# Fitting a nanobody to a YgiT-type zinc finger

A phenylalanine projects from a loop of our target, a bacterial YgiT-type zinc finger domain-containing protein. The starting nanobody cups it with framework and CDR residues, while its third binding loop, CDR3, runs along a neighbouring target strand.

Target sequence: MTCFICKGNLEQSTTTYMTDYNGCYIIIKNVPCTKCTQCGEEYLNGVTLEKIEKILGKFKSILTEIAIVDFDKAA

Starting nanobody: ELQLVESGGGLVQAGGSLTVSCAASGRSISIFIMAWSRQAPGKERELVAGITTGGSTYYADTVKGRFTISRDNAKNTLYLQMNSLKPEDTAMYYCAAIVRGPLQPGIWIEYWGQGTQVTVSG

Here is the predicted structure of the unmutated complex.
């Protein structure tokens, strides 16, 4: 597997995904990714992003400015 | 929701030419780095060619001078023109779209098509 940026090798890993949703900062831990061992760039596929979007959809009315959830446990 | 569908694969004689295409839907490709990768039986997927949003290109050494990547953002389509084909070019060819993730450096979102088979005989 080849990194699109530096052409190095990719390994299976996890990352923390952060986004601004509906006026709240949402932090999703333990998100599956591939990570370049040479340059450190991380890649999420479309299936992973779809699950993230479903997790975010649960934050329709937010009473807090920040929420921290686990990728596997929040879905 | 970006969807990618490759087409144009087939059987071609060594020394021949073939164009494969990748039609995108759901989102414009204008913000994506686009790429072609290929996978031959029993081998790992390899990056063949890439093109940035600004039109800068990359080619693997094994195809440089023979393959040309191009994009048509108005038609939402990526192309790979393959000339001087060799039996070693036989593979499943996959289209990829890559965009920067939100809020943090170092994260990219990747989308892949299902692939189109290219077979070079002779």
């Amino acid at each position: 597997m080849t990194c699109f940026i530096c052409k190095g090798n990719l390994e299976q890993s996890t990352t923390t995904y952060m986004t601004d949703y509906n006026g709240c900062y949402i932090i999703i831990k333990n998100v599956p990714c591939t990570k370049c061992t040479q340059c450190g760039e991380e890649y999420l596929n479309g299936v992973t992003l779809e699950k993230i979007e479903k997790i975010l959809g649960k934050f329709k009315s937010i009473l807090t400015e920040i929420a921290i959830v686990d990728f596997d446990k929040a879905a | 929701e970006l969807q990618l569908v490759e087409s144009g694969g087939g059987l071609v004689q060594a020394g021949g030419s073939l164009t494969v295409s990748c039609a995108a839907s759901g989102r414009s490709i204008s913000i994506f780095i686009m790429a072609w990768s290929r996978q031959a039986p029993g081998k790992e997927r390899e990056l063949v060619a890439g093109i940035t949003t600004g039109g800068s290109t990359y080619y693997a050494d094994t195809v440089k001078g023979r393959f040309t990547i191009s994009r048509d953002n108005a038609k939402n389509t990526l192309y790979l023109q393959m000339n001087s084909l060799k039996p070693e070019d036989t593979a499943m060819y996959y289209c990829a779209a890559i965009v920067r993730g939100p809020l943090q450096p170092g994260i990219w979102i990747e989308y892949w098509g299902q692939g189109t088979q290219v077979t070079v005989s002779g």

Every structure and outcome here comes from computation, and none from measurement. Each mutant is compared with the parent, the best design so far. Residues are numbered sequentially along each chain, without an antibody numbering scheme.

## 1. E110Q

Problem: In CDR3, Glu110 rests against the target's Tyr43 and Asn45 and makes backbone hydrogen bonds with Leu44 and Gly46. What happens without its charge?

Solution: E110Q is predicted to destabilize the complex, so the parent stays. The mutant has no reliable pose, which leaves the cause open.

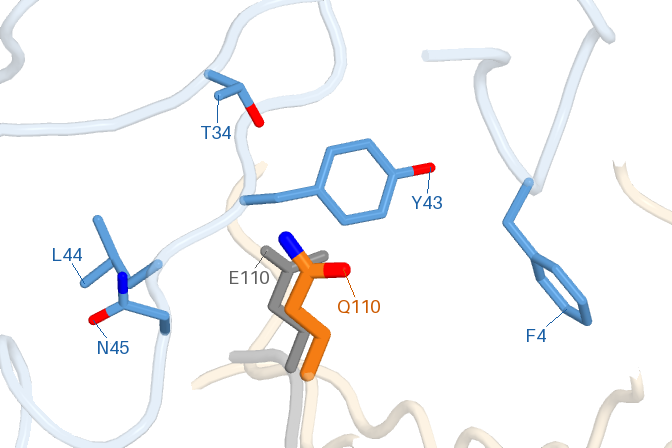
E110Q, with the old side chain gray, the new one orange, and target residues including Tyr43, Leu44 and Asn45 blue. The close-ups each come from a single predicted structure, whose polar contacts are dashed; the text goes by what most predictions agree on, which may be fewer bonds.

## 2. I109H

Problem: Next door, the binder's Ile109 leans on target Leu44. How does a polar ring fare here?

Solution: The predicted effect is strongly positive, and I109H becomes the parent. His109 hydrogen-bonds to target Tyr17 and packs against it and Leu49. Binder Tyr111 also reaches Leu49, though the backbone bond to target Gly46 is lost. Histidine probably suits Tyr17 by offering both a flat face and a hydrogen-bonding partner.

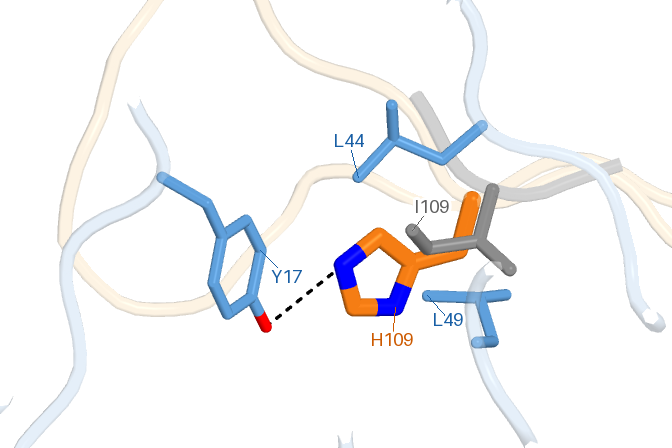
I109H beside target Tyr17, Leu44 and Leu49.

## 3. H109M

Problem: The binder's His109 now bridges target Tyr17 and Leu49. What does flexible, nonpolar methionine do in its place?

Solution: H109M is predicted to destabilize the complex greatly. Methionine keeps Leu49 but lets go of Tyr17, suggesting that hydrophobic contact alone cannot replace the polar ring.

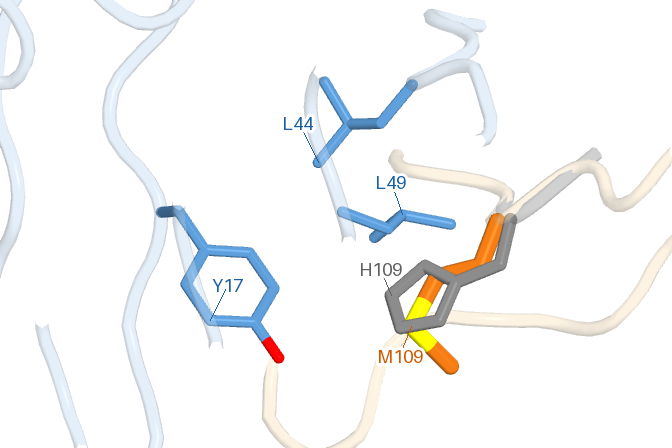
H109M with target Tyr17, Leu44 and Leu49.

## 4. P102Y

Problem: Earlier in CDR3, Pro102 sits against target Tyr17 and Thr19. How does a large aromatic side chain compare?

Solution: The predicted effect is negative. Tyr102 only grazes target Thr19 and Asp20, and binder His109 loses its hydrogen bond to Tyr17. Proline's rigidity may help position the loop.

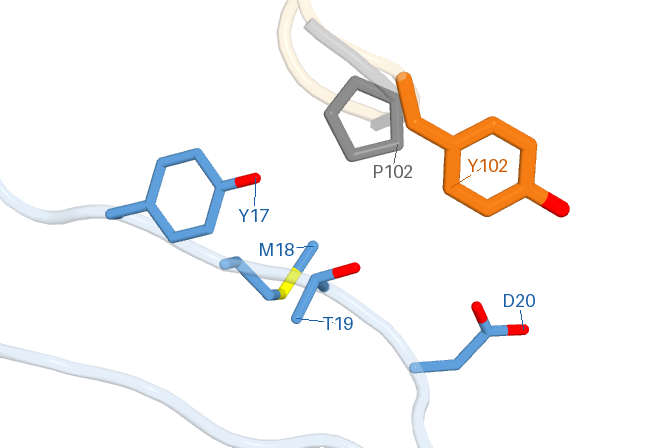
P102Y near target Tyr17, Thr19 and Asp20.

## 5. I98P

Problem: Ile98, near the base of CDR3, touches the target's projecting phenylalanine, Phe4. What does proline do here?

Solution: This substitution has a large negative predicted effect. Pro98 still meets Phe4, but binder Pro102 and Tyr111 lose contact with target Tyr17 and Leu49, respectively. Proline restricts the backbone and removes its amide hydrogen, which may distort the rest of the loop.

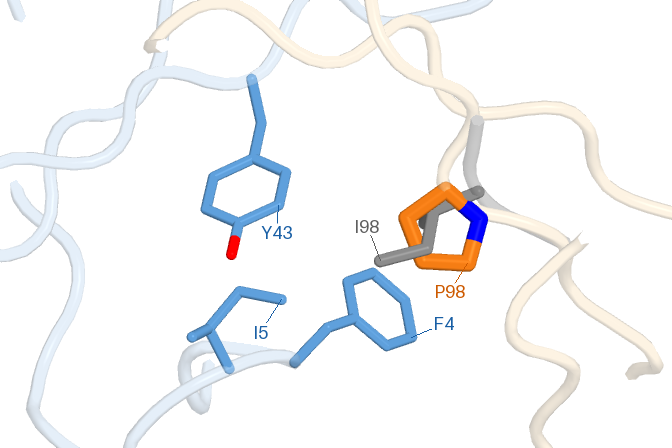
I98P with target Phe4, Ile5 and Tyr43.

## 6. W108N

Problem: Trp108 in CDR3 covers target Ile5, Glu41 and Tyr43, hydrogen-bonds to Glu41, and pairs its backbone with Glu42 and Leu44. What if small, polar asparagine takes over?

Solution: W108N is predicted to destabilize the complex severely. No dependable pose emerges, but losing the broad nonpolar ring is a plausible cause.

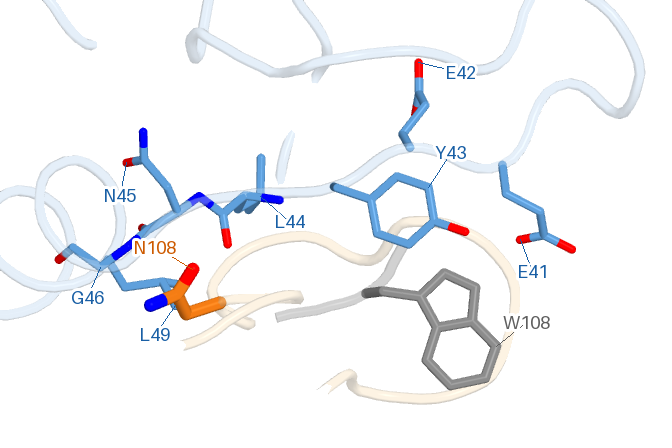
W108N laid onto the parent's pose, near target Glu41, Glu42, Tyr43 and Leu44.

## 7. E110W

Problem: In this parent, Glu110 contacts target Asn45 and shares a backbone hydrogen bond with Leu44. What does tryptophan's bulk change?

Solution: The predicted effect is strongly negative, and the mutant cannot be placed with confidence. Size alone seems an incomplete explanation, since glutamine also fares worse than glutamate.

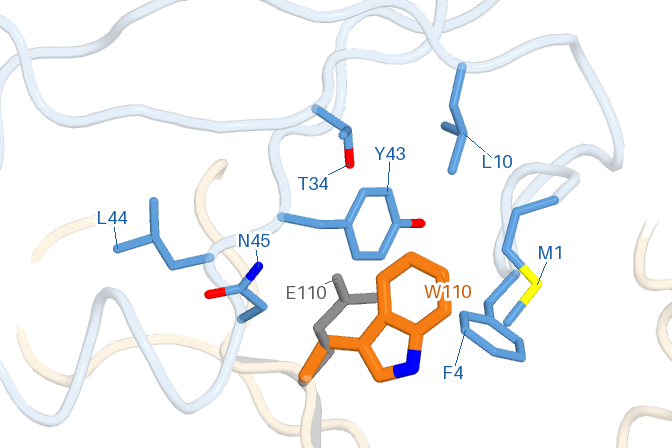
E110W among target Phe4, Tyr43, Leu44 and Asn45.

## 8. I107Q

Problem: Ile107 in CDR3 lies against target Leu44. How does a polar amide perform there?

Solution: I107Q is predicted to destabilize the complex sharply. Its pose is uncertain, but glutamine is probably a poorer partner for leucine than compact, oily isoleucine.

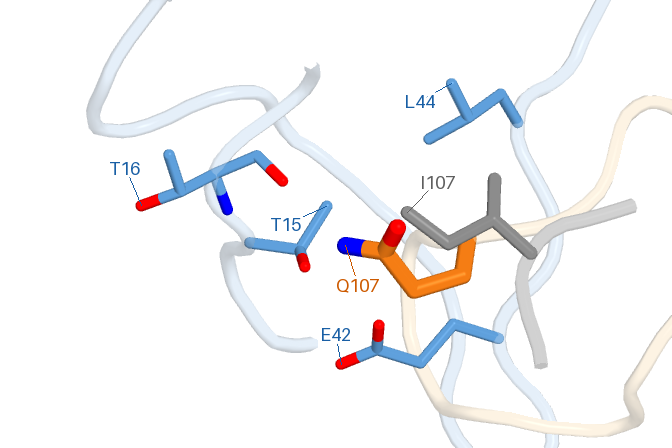
I107Q superimposed on the parent's pose, with target Thr15, Glu42 and Leu44.

## 9. P102I

Problem: The binder's Pro102 offers a nonpolar surface to target Tyr17 and Thr19. What happens with isoleucine, which is also nonpolar?

Solution: The mutant's predicted effect is negative. Ile102 finds no lasting target contact, and the bond from binder His109 to target Tyr17 disappears, as with P102Y. Both results point toward a role for proline in shaping the loop.

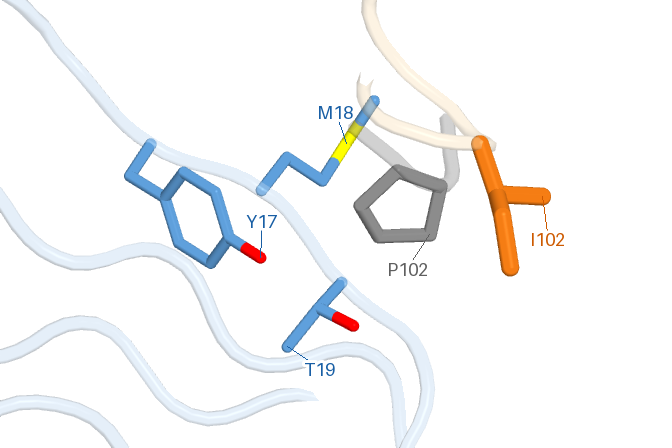
P102I near target Tyr17, Met18 and Thr19.

## 10. H109K

Problem: The binder's His109 hydrogen-bonds to target Tyr17 and touches Leu49. How does lysine, another hydrogen-bond donor, compare?

Solution: H109K is predicted to destabilize the complex. Like methionine, lysine holds only Leu49. The ring's shape and the placement of its nitrogens probably matter more than polarity alone.

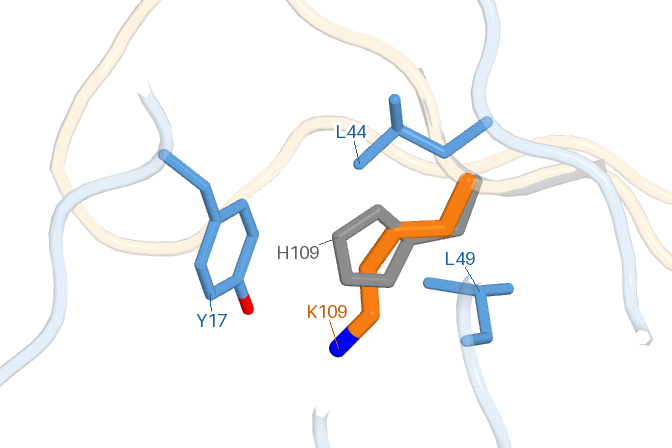
H109K beside target Tyr17, Leu44 and Leu49.

## 11. W108I

Problem: The binder's Trp108 spans target Ile5, Glu41 and Tyr43. What does a smaller hydrophobic residue do?

Solution: Here the predicted effect is negative. Isoleucine retains those partners and the backbone pairing, but loses the Glu41 hydrogen bond, and some packing on target Phe4, Lys7 and Tyr17 drops away. The penalty is milder than asparagine's, suggesting that nonpolar contact does part of tryptophan's job.

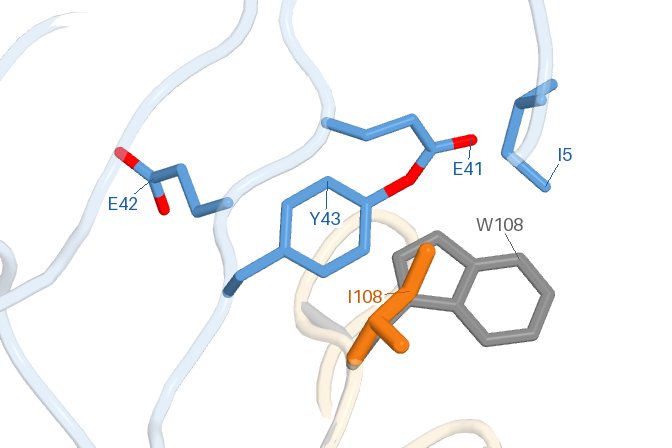
W108I with target Ile5, Glu41 and Tyr43.

## 12. Y111I

Problem: At the end of CDR3, Tyr111 meets Leu49 on the target's helix. What follows from trading its ring for a branched chain?

Solution: Y111I is predicted to destabilize the complex. Ile111 has no consistent contact with the target, probably because it is too short to reach Leu49.

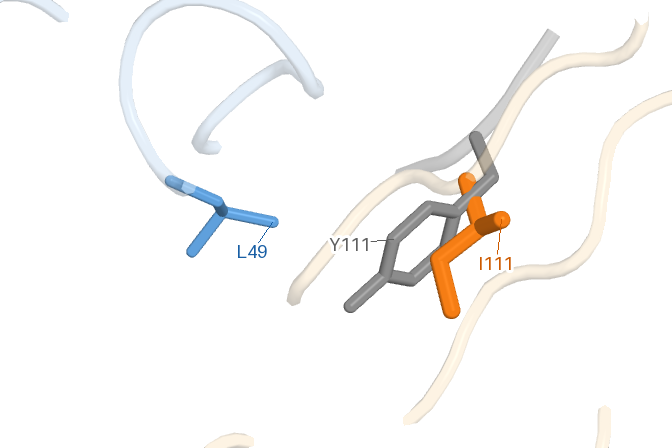
Y111I and target Leu49.

## 13. E110N

Problem: The binder's Glu110 still adjoins target Asn45 and pairs with the Leu44 backbone. How does a shorter, neutral side chain fare?

Solution: A strongly negative effect is predicted, with no trustworthy pose. Every replacement tried here removes the negative charge, so that charge may matter, although the contacts reveal no salt bridge to explain why.

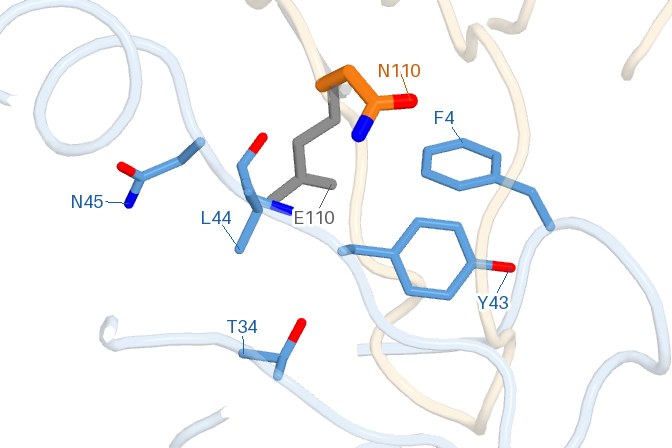
E110N placed on the parent's pose, near target Tyr43, Leu44 and Asn45.

## 14. G101D

Problem: Gly101 in CDR3 makes no sustained contact with the target. What does adding a short acidic side chain do?

Solution: G101D is predicted to stabilize the complex, making G101D+I109H the parent. Asp101 packs against target Tyr17 and hydrogen-bonds to it, and the backbone bond to target Gly46 returns. Binder Pro102 and Leu103 give up some packing, but a carboxylate is a good acceptor for a tyrosine hydroxyl and probably repays that loss.

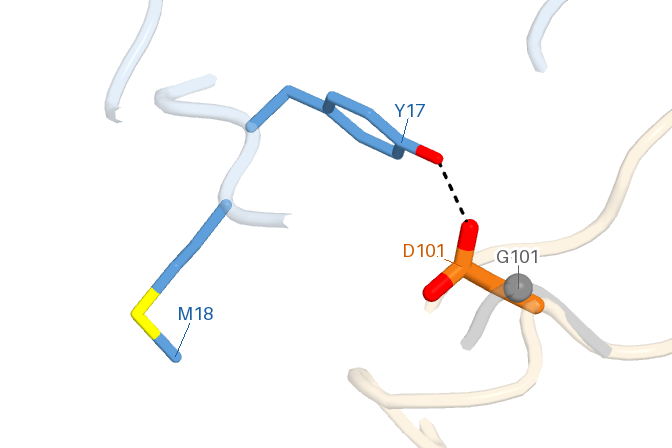
G101D beside target Tyr17 and Met18.

## 15. Q104F

Problem: Gln104 in CDR3 hydrogen-bonds to the target backbone at Thr16 and Met18, and lies against Tyr17 and Met18. What if a phenyl ring replaces its amide?

Solution: The predicted effect is negative. Phe104 keeps only the packing with Met18. This exposed backbone likely favors a side chain that can hydrogen-bond to it.

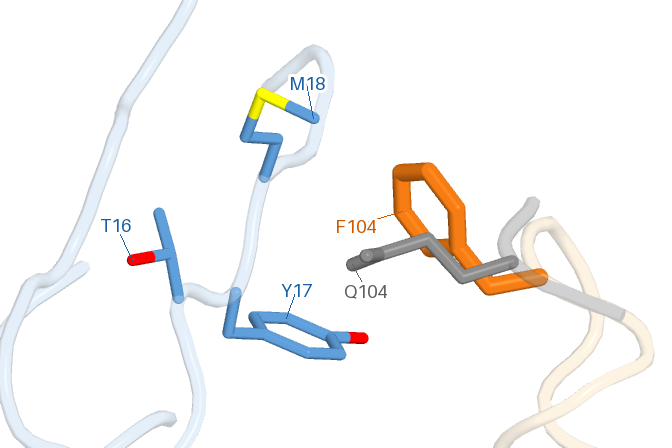
Q104F with target Thr16, Tyr17 and Met18.

## 16. I107Y

Problem: The binder's Ile107 has target Leu44 as its partner. What happens when tyrosine extends its reach?

Solution: I107Y is predicted to destabilize the complex greatly. Tyr107 touches target Thr15, Tyr17, Glu42 and Leu44, and hydrogen-bonds to Thr15 and the Thr16 backbone. However, binder Gln104 loses its bond to Thr16, and binder Gly106 its backbone pairing with Glu42. The ring may gain its contacts by prying the loop out of position.

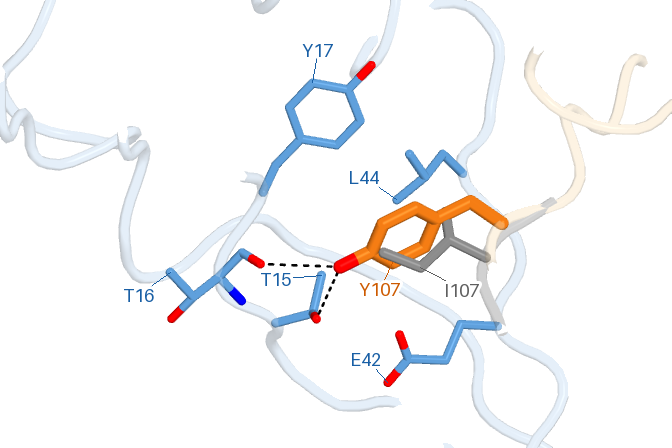
I107Y among target Thr15, Thr16, Tyr17, Glu42 and Leu44.

## 17. Q104N

Problem: The amide of the binder's Gln104 reaches the target backbone at Thr16 and Met18. What happens when the side chain is one carbon shorter?

Solution: Q104N is predicted to stabilize the complex and is carried forward. Asn104 preserves the Met18 hydrogen bond and the packing on target Tyr17 and Met18, but drops the Thr16 bond. The contacts do not explain the gain, though a shorter chain may cost less to hold still.

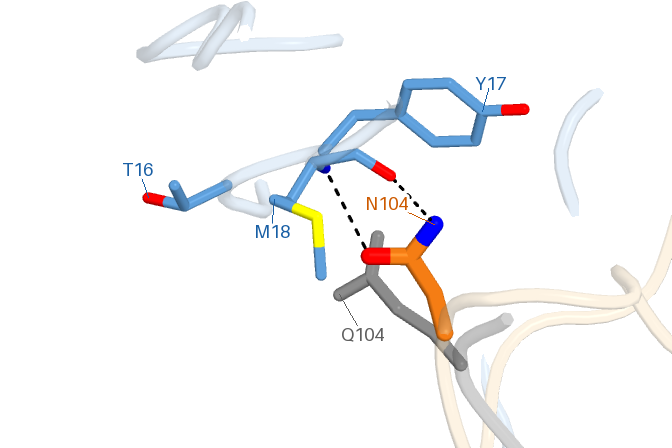
Q104N beside target Thr16, Tyr17 and Met18.

## What this target wants from a binder

The best design overall is G101D+Q104N+I109H. Its interface is confidently modelled, and its complex is predicted to be far more stable than the starting one.

Final nanobody: ELQLVESGGGLVQAGGSLTVSCAASGRSISIFIMAWSRQAPGKERELVAGITTGGSTYYADTVKGRFTISRDNAKNTLYLQMNSLKPEDTAMYYCAAIVRDPLNPGIWHEYWGQGTQVTVSG

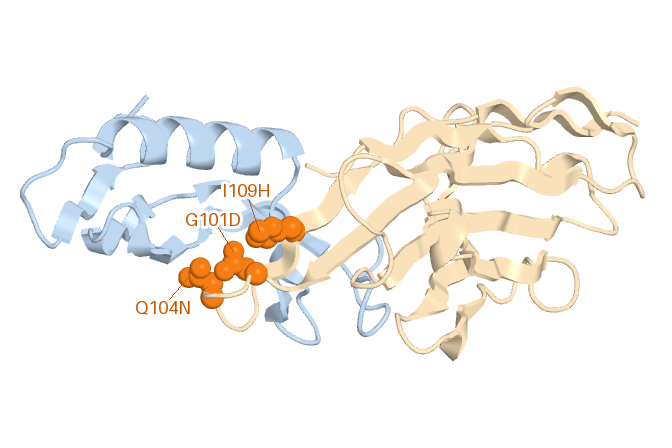
The whole final complex, with the target pale blue, the binder pale orange, and the side chains of G101D+Q104N+I109H as orange spheres.

The predictions favor a CDR3 that pairs its backbone with target Glu42 and Leu44. Along that stretch, the binder does best with compact, hydrophobic Ile107, a broad hydrogen-bonding ring at Trp108, and acidic Glu110. Binder Ile98 helps the framework cup target Phe4, while the rings of binder His109 and Tyr111 cover target Leu49.

Around target Tyr17 and Met18, short polar side chains are preferred: binder Asp101 for the tyrosine and Asn104 for the backbone. Histidine is the best residue tried at binder position 109, although in the final model it touches only Leu49 and the hydrogen bond to Tyr17 comes from Asp101.

In the binder, the predictions argue against proline at 98, replacing Pro102 or Glu110, shrinking Trp108 or Tyr111, an aromatic ring at 104, and polar or bulky residues at 107. They favor preserving the backbone pairing over adding side-chain contacts at its expense.